# Mutations in a minibinder for a Paraburkholderia DUF6984 protein

The target is a DUF6984 domain-containing protein from Paraburkholderia.

Target sequence: MDRELTDCEKSFIREVAARLDPEDGARLTHDLANAHAEPMLDDGSLILFHIDGYQRPQERGQHTYPYEGTLKDADGAVVDVLLLADPADRLFQLEFLRWGDGPLKKPDWTTLKIVHISDRGKF

Starting binder sequence: NRALDEFAEKVEATPSDEARASFYALLRELLELVRSGEVSIDDLDELYAEIEYSSDNKVRGVKKLIVDVFDVLQGGDIDELN

The two are predicted to dock like this:
Amino acid sequence: MDRELTDCEKSFIREVAARLDPEDGARLTHDLANAHAEPMLDDGSLILFHIDGYQRPQERGQHTYPYEGTLKDADGAVVDVLLLADPADRLFQLEFLRWGDGPLKKPDWTTLKIVHISDRGKF
Amino acid sequence: NRALDEFAEKVEATPSDEARASFYALLRELLELVRSGEVSIDDLDELYAEIEYSSDNKVRGVKKLIVDVFDVLQGGDIDELN
Repeated sequence: MDRELTDCEKSFIREVAARLDPEDGARLTHDLANAHAEPMLDDGSLILFHIDGYQRPQERGQHTYPYEGTLKDADGAVVDVLLLADPADRLFQLEFLRWGDGPLKKPDWTTLKIVHISDRGKF
Repeated sequence: NRALDEFAEKVEATPSDEARASFYALLRELLELVRSGEVSIDDLDELYAEIEYSSDNKVRGVKKLIVDVFDVLQGGDIDELN
């Protein structure tokens, strides 16, 4: 059910944290260090994080961190990688949005590029 | 919300490669619905919650568009997309 984050998941989140303002980056780094992962969909495309000792607000109010990833799936399809925060700005979800038919196959993390949300689409 | 439902159906009917290629035009269209008052932030949040856990490939574009609208509205500058 819950699992440890993979090295690739941790690396991505650390790279996002390094790009944030210091206070926000420190909070994300702390959340990452105390997080466990629950896959919410069979293809692994949505992961809910659980932070030790933290009770999430019940309200909806999800938003992204201001950086996202793009990478290639196993068949070359483009995948957008979203990192989401809850209404209290705590690490919430990791989502893979595959632009192709069928479910997520196997993200190729070696193709990962991280962009600021204001710069997406400039490629 | 009828305007939002019609927009979502249009995106869902669009082939994935075409939707990605037209992404910024679709995003601008959704932002105009929000800014005109035809679609509220609450409408977007309700639709996102409805589709958040769907494994249906047809909803992927709509989820991304909703997330990007939230990000643009929090960041306050649509011009960064052009």

All structures and binding effects here are computational predictions, not experimental measurements.

## Arg60→Trp

Relative to the starting design, Arg60→Trp in binder helix 4 is predicted to be damaging. Arginine hydrogen-bonds to the backbone of target Arg98 and Gly100, whereas tryptophan rests against target Ser45, Leu97 and Arg98. Aromatic packing apparently cannot replace a charged hydrogen-bond donor here.

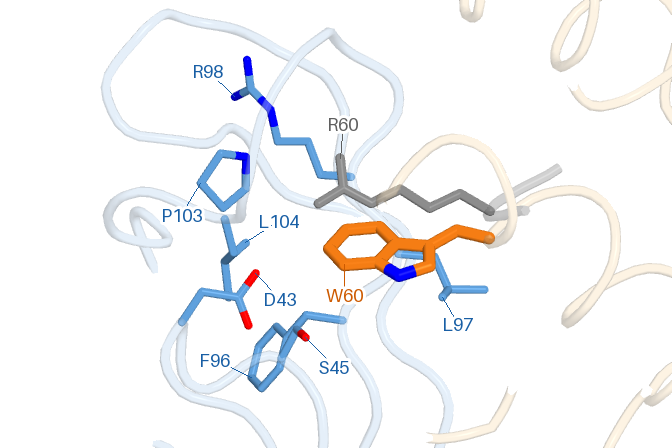
Binder Arg60→Trp near target Ser45, Leu97 and Arg98, with the old side chain gray, the new one orange and target residues blue. Dashes in these pictures mark polar contacts in a single prediction; some don't hold up in repeat predictions, and the text doesn't count them.

## Ala49→Gly

Ala49→Gly, in binder helix 3, is predicted to be tolerated but brings no gain and is not kept. Both residues only graze target Arg60, so the methyl group probably contributes little.

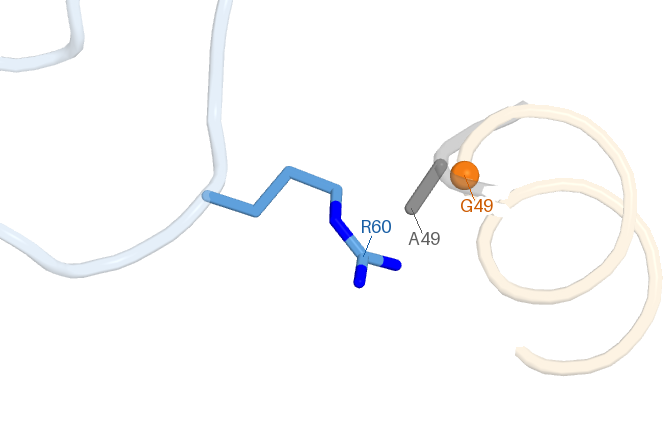
Binder Ala49→Gly beside target Arg60.

## Lys63→Ile

With Lys63→Ile in binder helix 4, predicted affinity decreases sharply. Lysine forms a salt bridge with target Glu95, which the nonpolar isoleucine cannot do. That loss is a plausible cause, although the mutant cannot be placed reliably on the target.

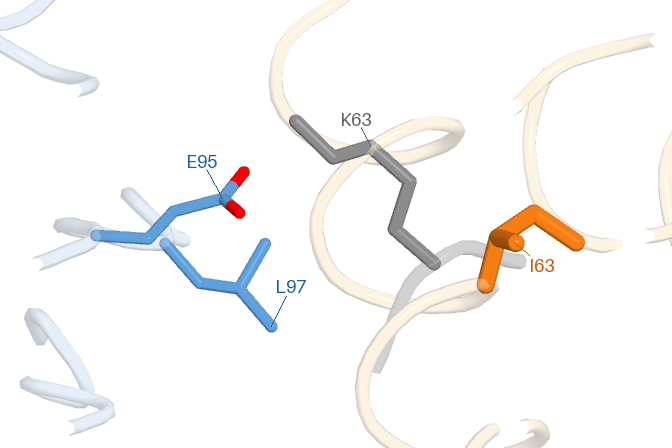
Binder Lys63→Ile with target Glu95 and Leu97.

## Arg60→Glu

The binder mutation Arg60→Glu is predicted to destabilize the complex severely. No dependable binding arrangement emerges. Glutamate reverses the charge and cannot donate arginine's hydrogen bonds to the backbone of target Arg98 and Gly100, which may explain the result.

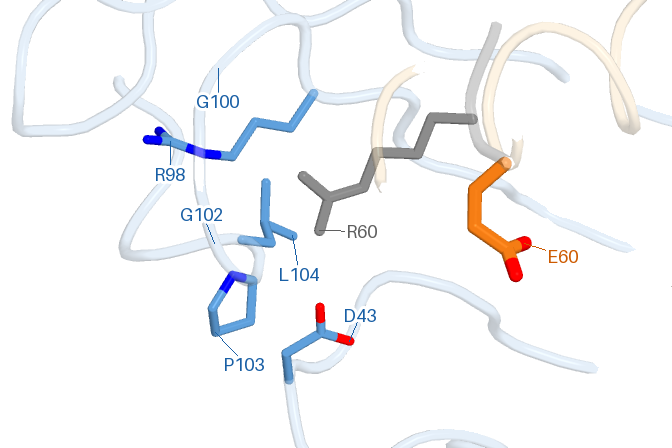
Binder Arg60→Glu near target Asp43, Arg98 and Gly100.

## Glu52→Asn

Glu52→Asn, in binder helix 3, leaves predicted affinity about the same and is not adopted. Glutamate makes a salt bridge with target Arg60 and a hydrogen bond to Gln93, while asparagine merely brushes target Leu41, Leu46, Gln93 and Glu95. Binder Ala49 now leans on target Arg60, which may partly compensate.

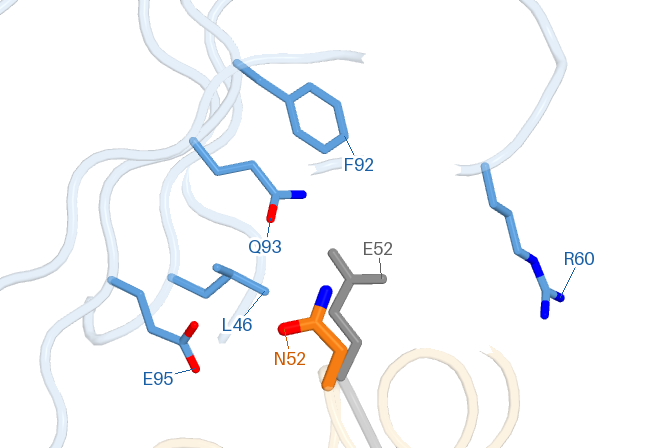
Binder Glu52→Asn among target Leu46, Arg60, Gln93 and Glu95.

## Arg60→Thr

Binder Arg60→Thr is predicted to be highly damaging, and the mutant's placement is uncertain. Threonine is polar, but it is uncharged and probably too short to reach the target backbone that arginine engages.

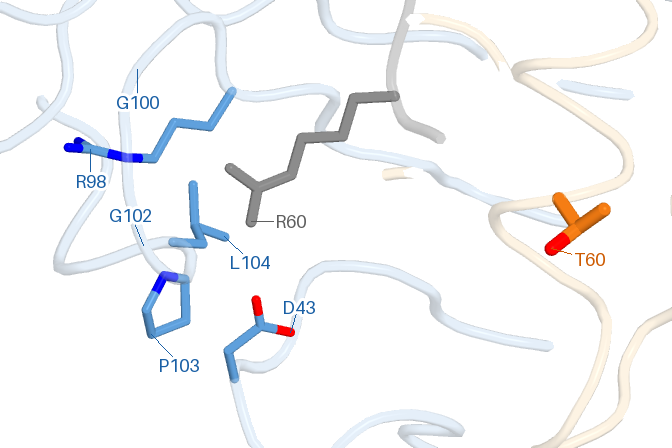
Binder Arg60→Thr, overlaid on the earlier design's pose, near target Asp43, Arg98 and Gly100.

## Arg60→Tyr

With Arg60→Tyr in the binder, predicted affinity decreases. Tyrosine lies against target Leu97 and Arg98 without reproducing arginine's hydrogen bonds, and binder Asn57 loses its bond to the backbone of target Gly102. As with tryptophan, a large ring seems only a partial substitute.

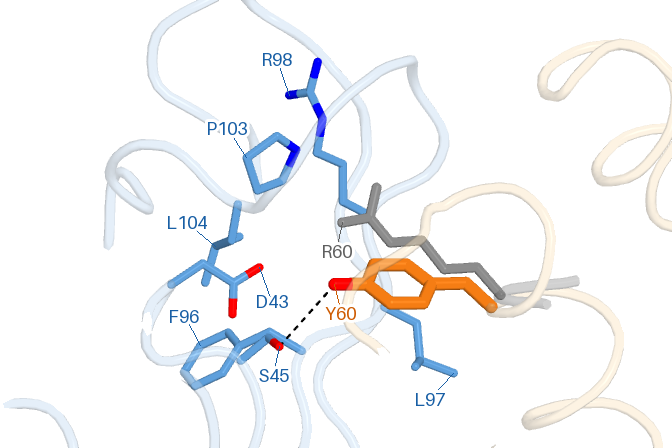
Binder Arg60→Tyr near target Ser45, Leu97 and Arg98.

## Glu12→Val

Glu12→Val, in binder helix 1, is predicted to stabilize the complex greatly. This mutant replaces the starting design as the running best, and Val12 is carried forward.

Neither residue touches the target consistently, so direct contacts do not explain the gain. Elsewhere, binder Arg60 acquires a hydrogen bond to the backbone of target Ser45 and packs against target Glu95. Removing a negative charge might ease the approach to the target's acidic residues, or subtly alter how the binder sits, but both ideas are conjecture.

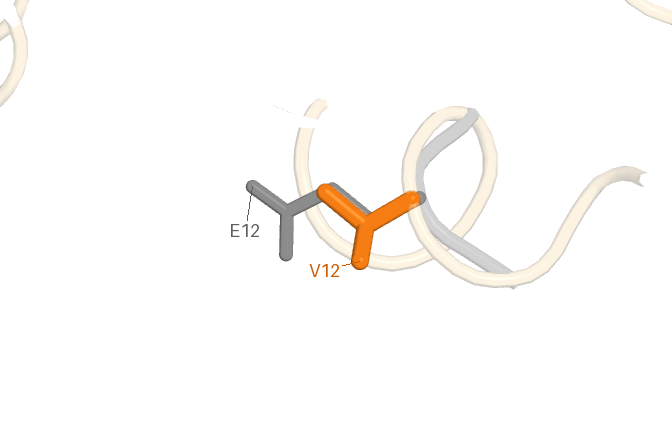
Binder Glu12→Val, with no target residue near enough to be drawn.

## Asp71→Glu

Asp71→Glu, in binder helix 4, is predicted to be damaging relative to the new running best. Aspartate sits against target Thr64 and hydrogen-bonds to both its side chain and its backbone. Glutamate only skims target His63, Thr64 and Ile117, although binder Tyr48 gains a hydrogen bond to target Gln62. Since the charge is unchanged, the extra methylene probably carries the carboxylate out of position.

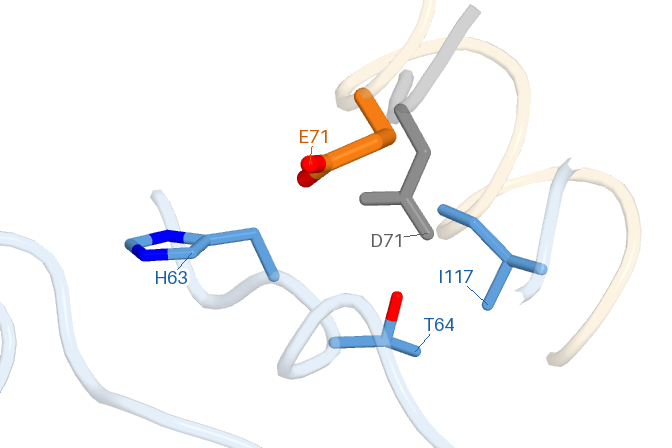
Binder Asp71→Glu with target His63, Thr64 and Ile117.

## Phe23→Ile

In binder helix 2, Phe23→Ile is predicted to destabilize the complex. Both side chains contact target Trp99, so no lost partner accounts for the difference. A flat aromatic ring may fit the indole better than a smaller, branched side chain does.

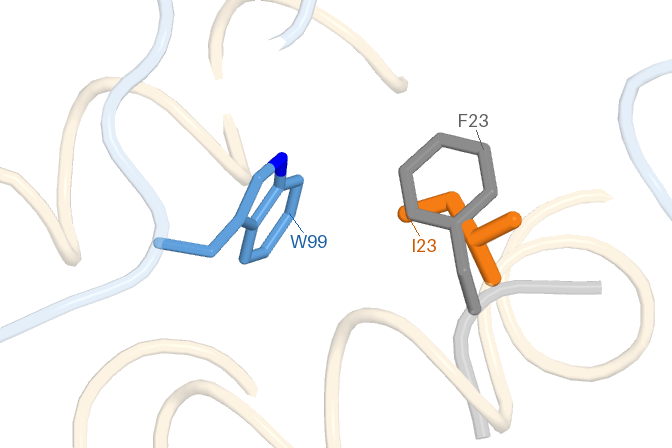
Binder Phe23→Ile beside target Trp99.

## Arg20→Ile

When binder helix 2 carries Arg20→Ile, predicted affinity decreases steeply. Arginine lies along target Val78 and Trp99 and forms a salt bridge with Asp80; isoleucine retains only the Trp99 contact. Despite some new contacts elsewhere, hydrogen bonds from binder Asn57 to target Gly100 and from binder Arg60 to target Ser45 disappear. Binder Arg60 also comes close to the similarly charged target Arg98. The long side chain at position 20 may thus help seat the wider interface.

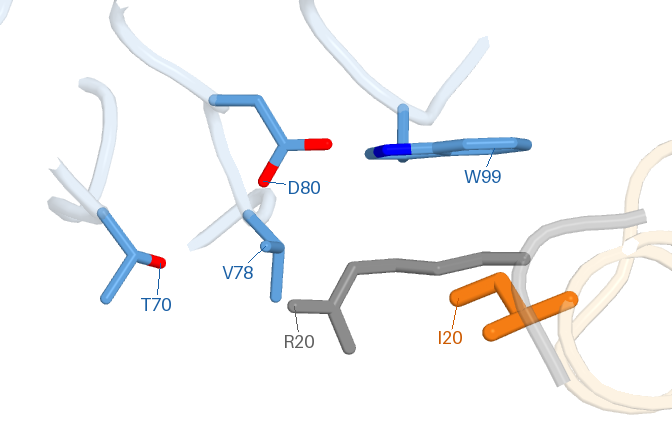
Binder Arg20→Ile near target Val78, Asp80 and Trp99.

## Ala49→Ser

The binder mutation Ala49→Ser is predicted to be tolerated, and the running best stays as it is. Alanine's packing against target Arg60 gives way to a hydrogen bond with the same residue. A new hydrogen bond need not help, perhaps because both partners give up bonds to water to form it.

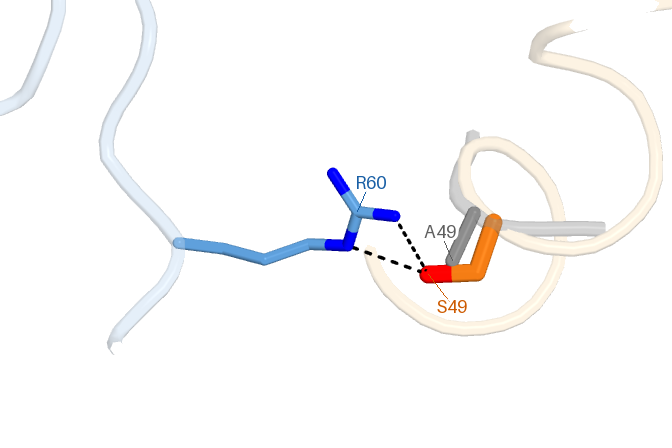
Binder Ala49→Ser beside target Arg60.

## Lys64→Arg

Lys64→Arg, in binder helix 4, is predicted to destabilize the complex strongly. Lysine pairs with target Glu68 and lies across Leu82 and Leu97, near the positive target Arg120. Arginine keeps these contacts, adds a salt bridge to target Asp80 and presses against Arg120. Meanwhile, binder Arg60 loses its salt bridge and packing with target Glu95 and its bond to the Ser45 backbone. These losses, together with the crowding of like charges, may outweigh the added contacts.

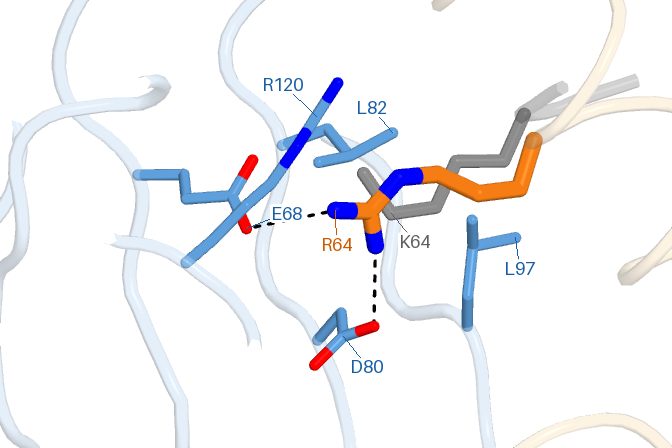
Binder Lys64→Arg among target Glu68, Asp80, Leu82, Leu97 and Arg120.

## Arg60→Lys

Binder Arg60→Lys is predicted to be advantageous, and it joins Val12 in the running best. Like arginine in this background, lysine hydrogen-bonds to the side chain and backbone of target Ser45 and forms a salt bridge with Glu95. It gives up a bond to the backbone of target Phe96 and packs against Leu97 instead of Glu95.

Elsewhere, binder Ser16 and Ser55 gain contacts with target Gly100 and Leu41, respectively. Target Asp80 switches its salt bridge from binder Arg20 to Lys64, which is no longer close to target Arg120. The slimmer lysine at position 60 may preserve the useful charge while letting its neighbors settle more favorably.

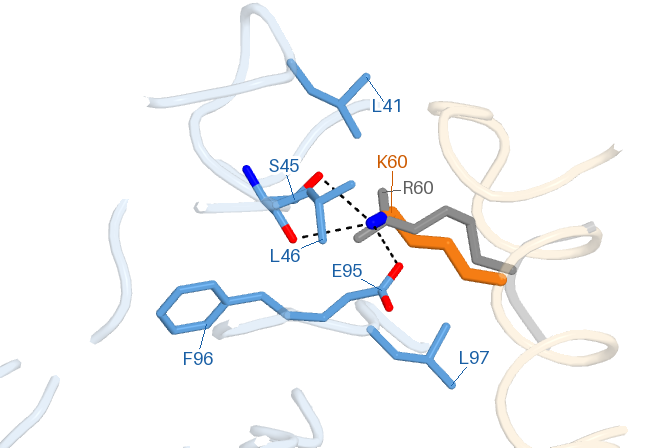
Binder Arg60→Lys near target Ser45, Glu95, Phe96 and Leu97.

## Tyr24→Asn

Tyr24→Asn, in binder helix 2, has little effect on predicted affinity and is not retained. Tyrosine rests on target Gly121, whereas asparagine makes only glancing contact with target Arg120 and Gly121. The ring's packing appears dispensable.

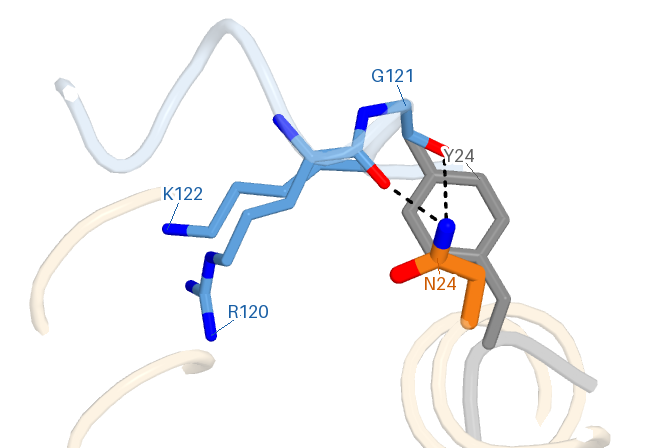
Binder Tyr24→Asn with target Arg120, Gly121 and Lys122.

## Lys63→Glu

Binder Lys63→Glu is predicted to be severely damaging. The salt bridge with target Glu95 is replaced by two neighboring negative charges. Binder Glu52 and Lys60 also lose hydrogen bonds to target Gln93 and the Ser45 backbone, respectively. Together with the isoleucine mutant, this suggests that position 63 needs its positive charge.

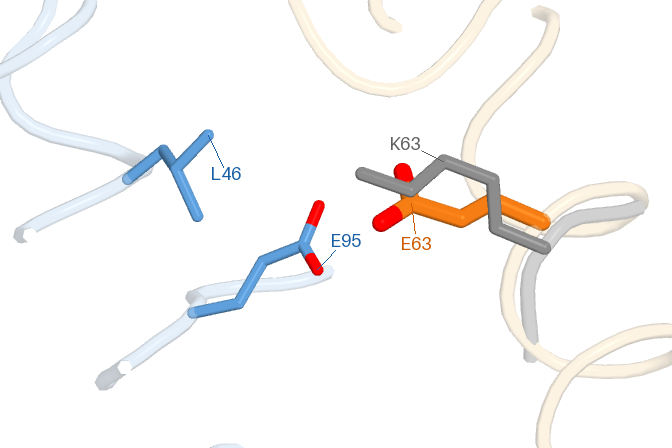
Binder Lys63→Glu with target Leu46 and Glu95.

## Lys60→Gln

With Lys60→Gln in the binder, predicted affinity decreases greatly. Glutamine still contacts target Leu97 but lacks the hydrogen bonds to Ser45 and the salt bridge with Glu95. Binder Lys64 also loses its salt bridge with target Asp80. Length and hydrogen-bonding ability seem insufficient here without a positive charge.

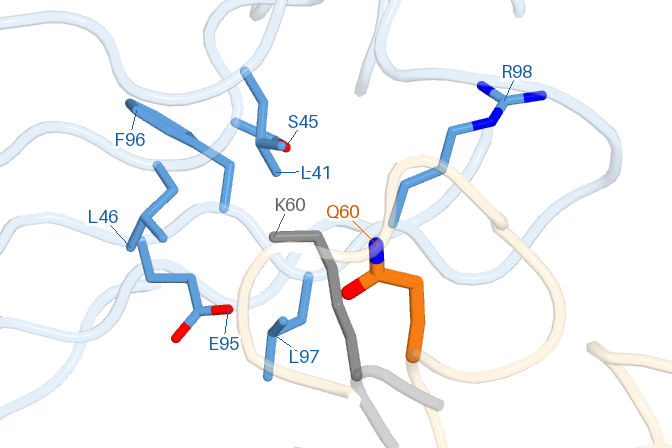
Binder Lys60→Gln near target Ser45, Glu95 and Leu97.

## Arg20→Trp

The binder mutation Arg20→Trp is predicted to destabilize the complex. Tryptophan preserves the packing against target Val78 and Trp99, which may be why it costs less than isoleucine did in an earlier background. However, binder Lys64 loses its salt bridge with target Asp80 and again approaches target Arg120, so part of the penalty may be indirect.

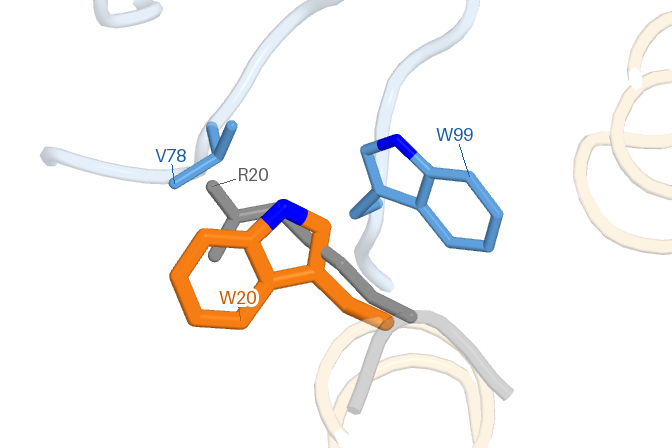
Binder Arg20→Trp beside target Val78 and Trp99.

## Glu12→Val/Arg60→Lys

The best design overall carries Glu12→Val/Arg60→Lys. Its predicted affinity is far higher than that of the starting design, and its interface is modelled with confidence.

Final binder sequence: NRALDEFAEKVVATPSDEARASFYALLRELLELVRSGEVSIDDLDELYAEIEYSSDNKVKGVKKLIVDVFDVLQGGDIDELN

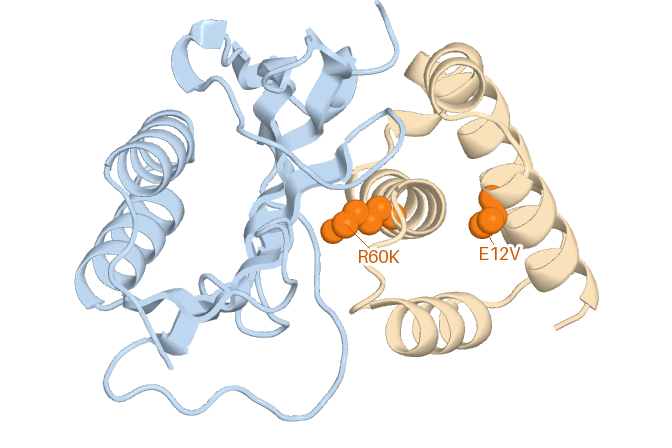
The final complex, with the target pale blue, the binder pale orange and the side chains from Glu12→Val/Arg60→Lys as orange spheres.

## What this target wants from a binder

The predictions favor three lysines on binder helix 4, facing the target's acidic groups. Lys60 engages target Ser45 and Glu95, Lys63 also pairs with Glu95, and Lys64 bridges to Glu68 and Asp80 while covering Leu82 and Leu97. Further along that helix, the short Asp71 suits target Thr64 better than glutamate does.

On binder helix 2, they favor the long Arg20 and the aromatic Phe23 against target Trp99. Away from the interface, valine is preferred to glutamate at binder position 12, for reasons the contacts leave open. Binder positions 24, 49 and 52 tolerate the replacements tried.

The changes to avoid, by these predictions, are neutral or acidic residues at binder positions 60 and 63, arginine at 64, hydrophobic replacements at 20 and isoleucine at 23. Side-chain shape appears to matter alongside charge, since lysine is favored over arginine at both 60 and 64.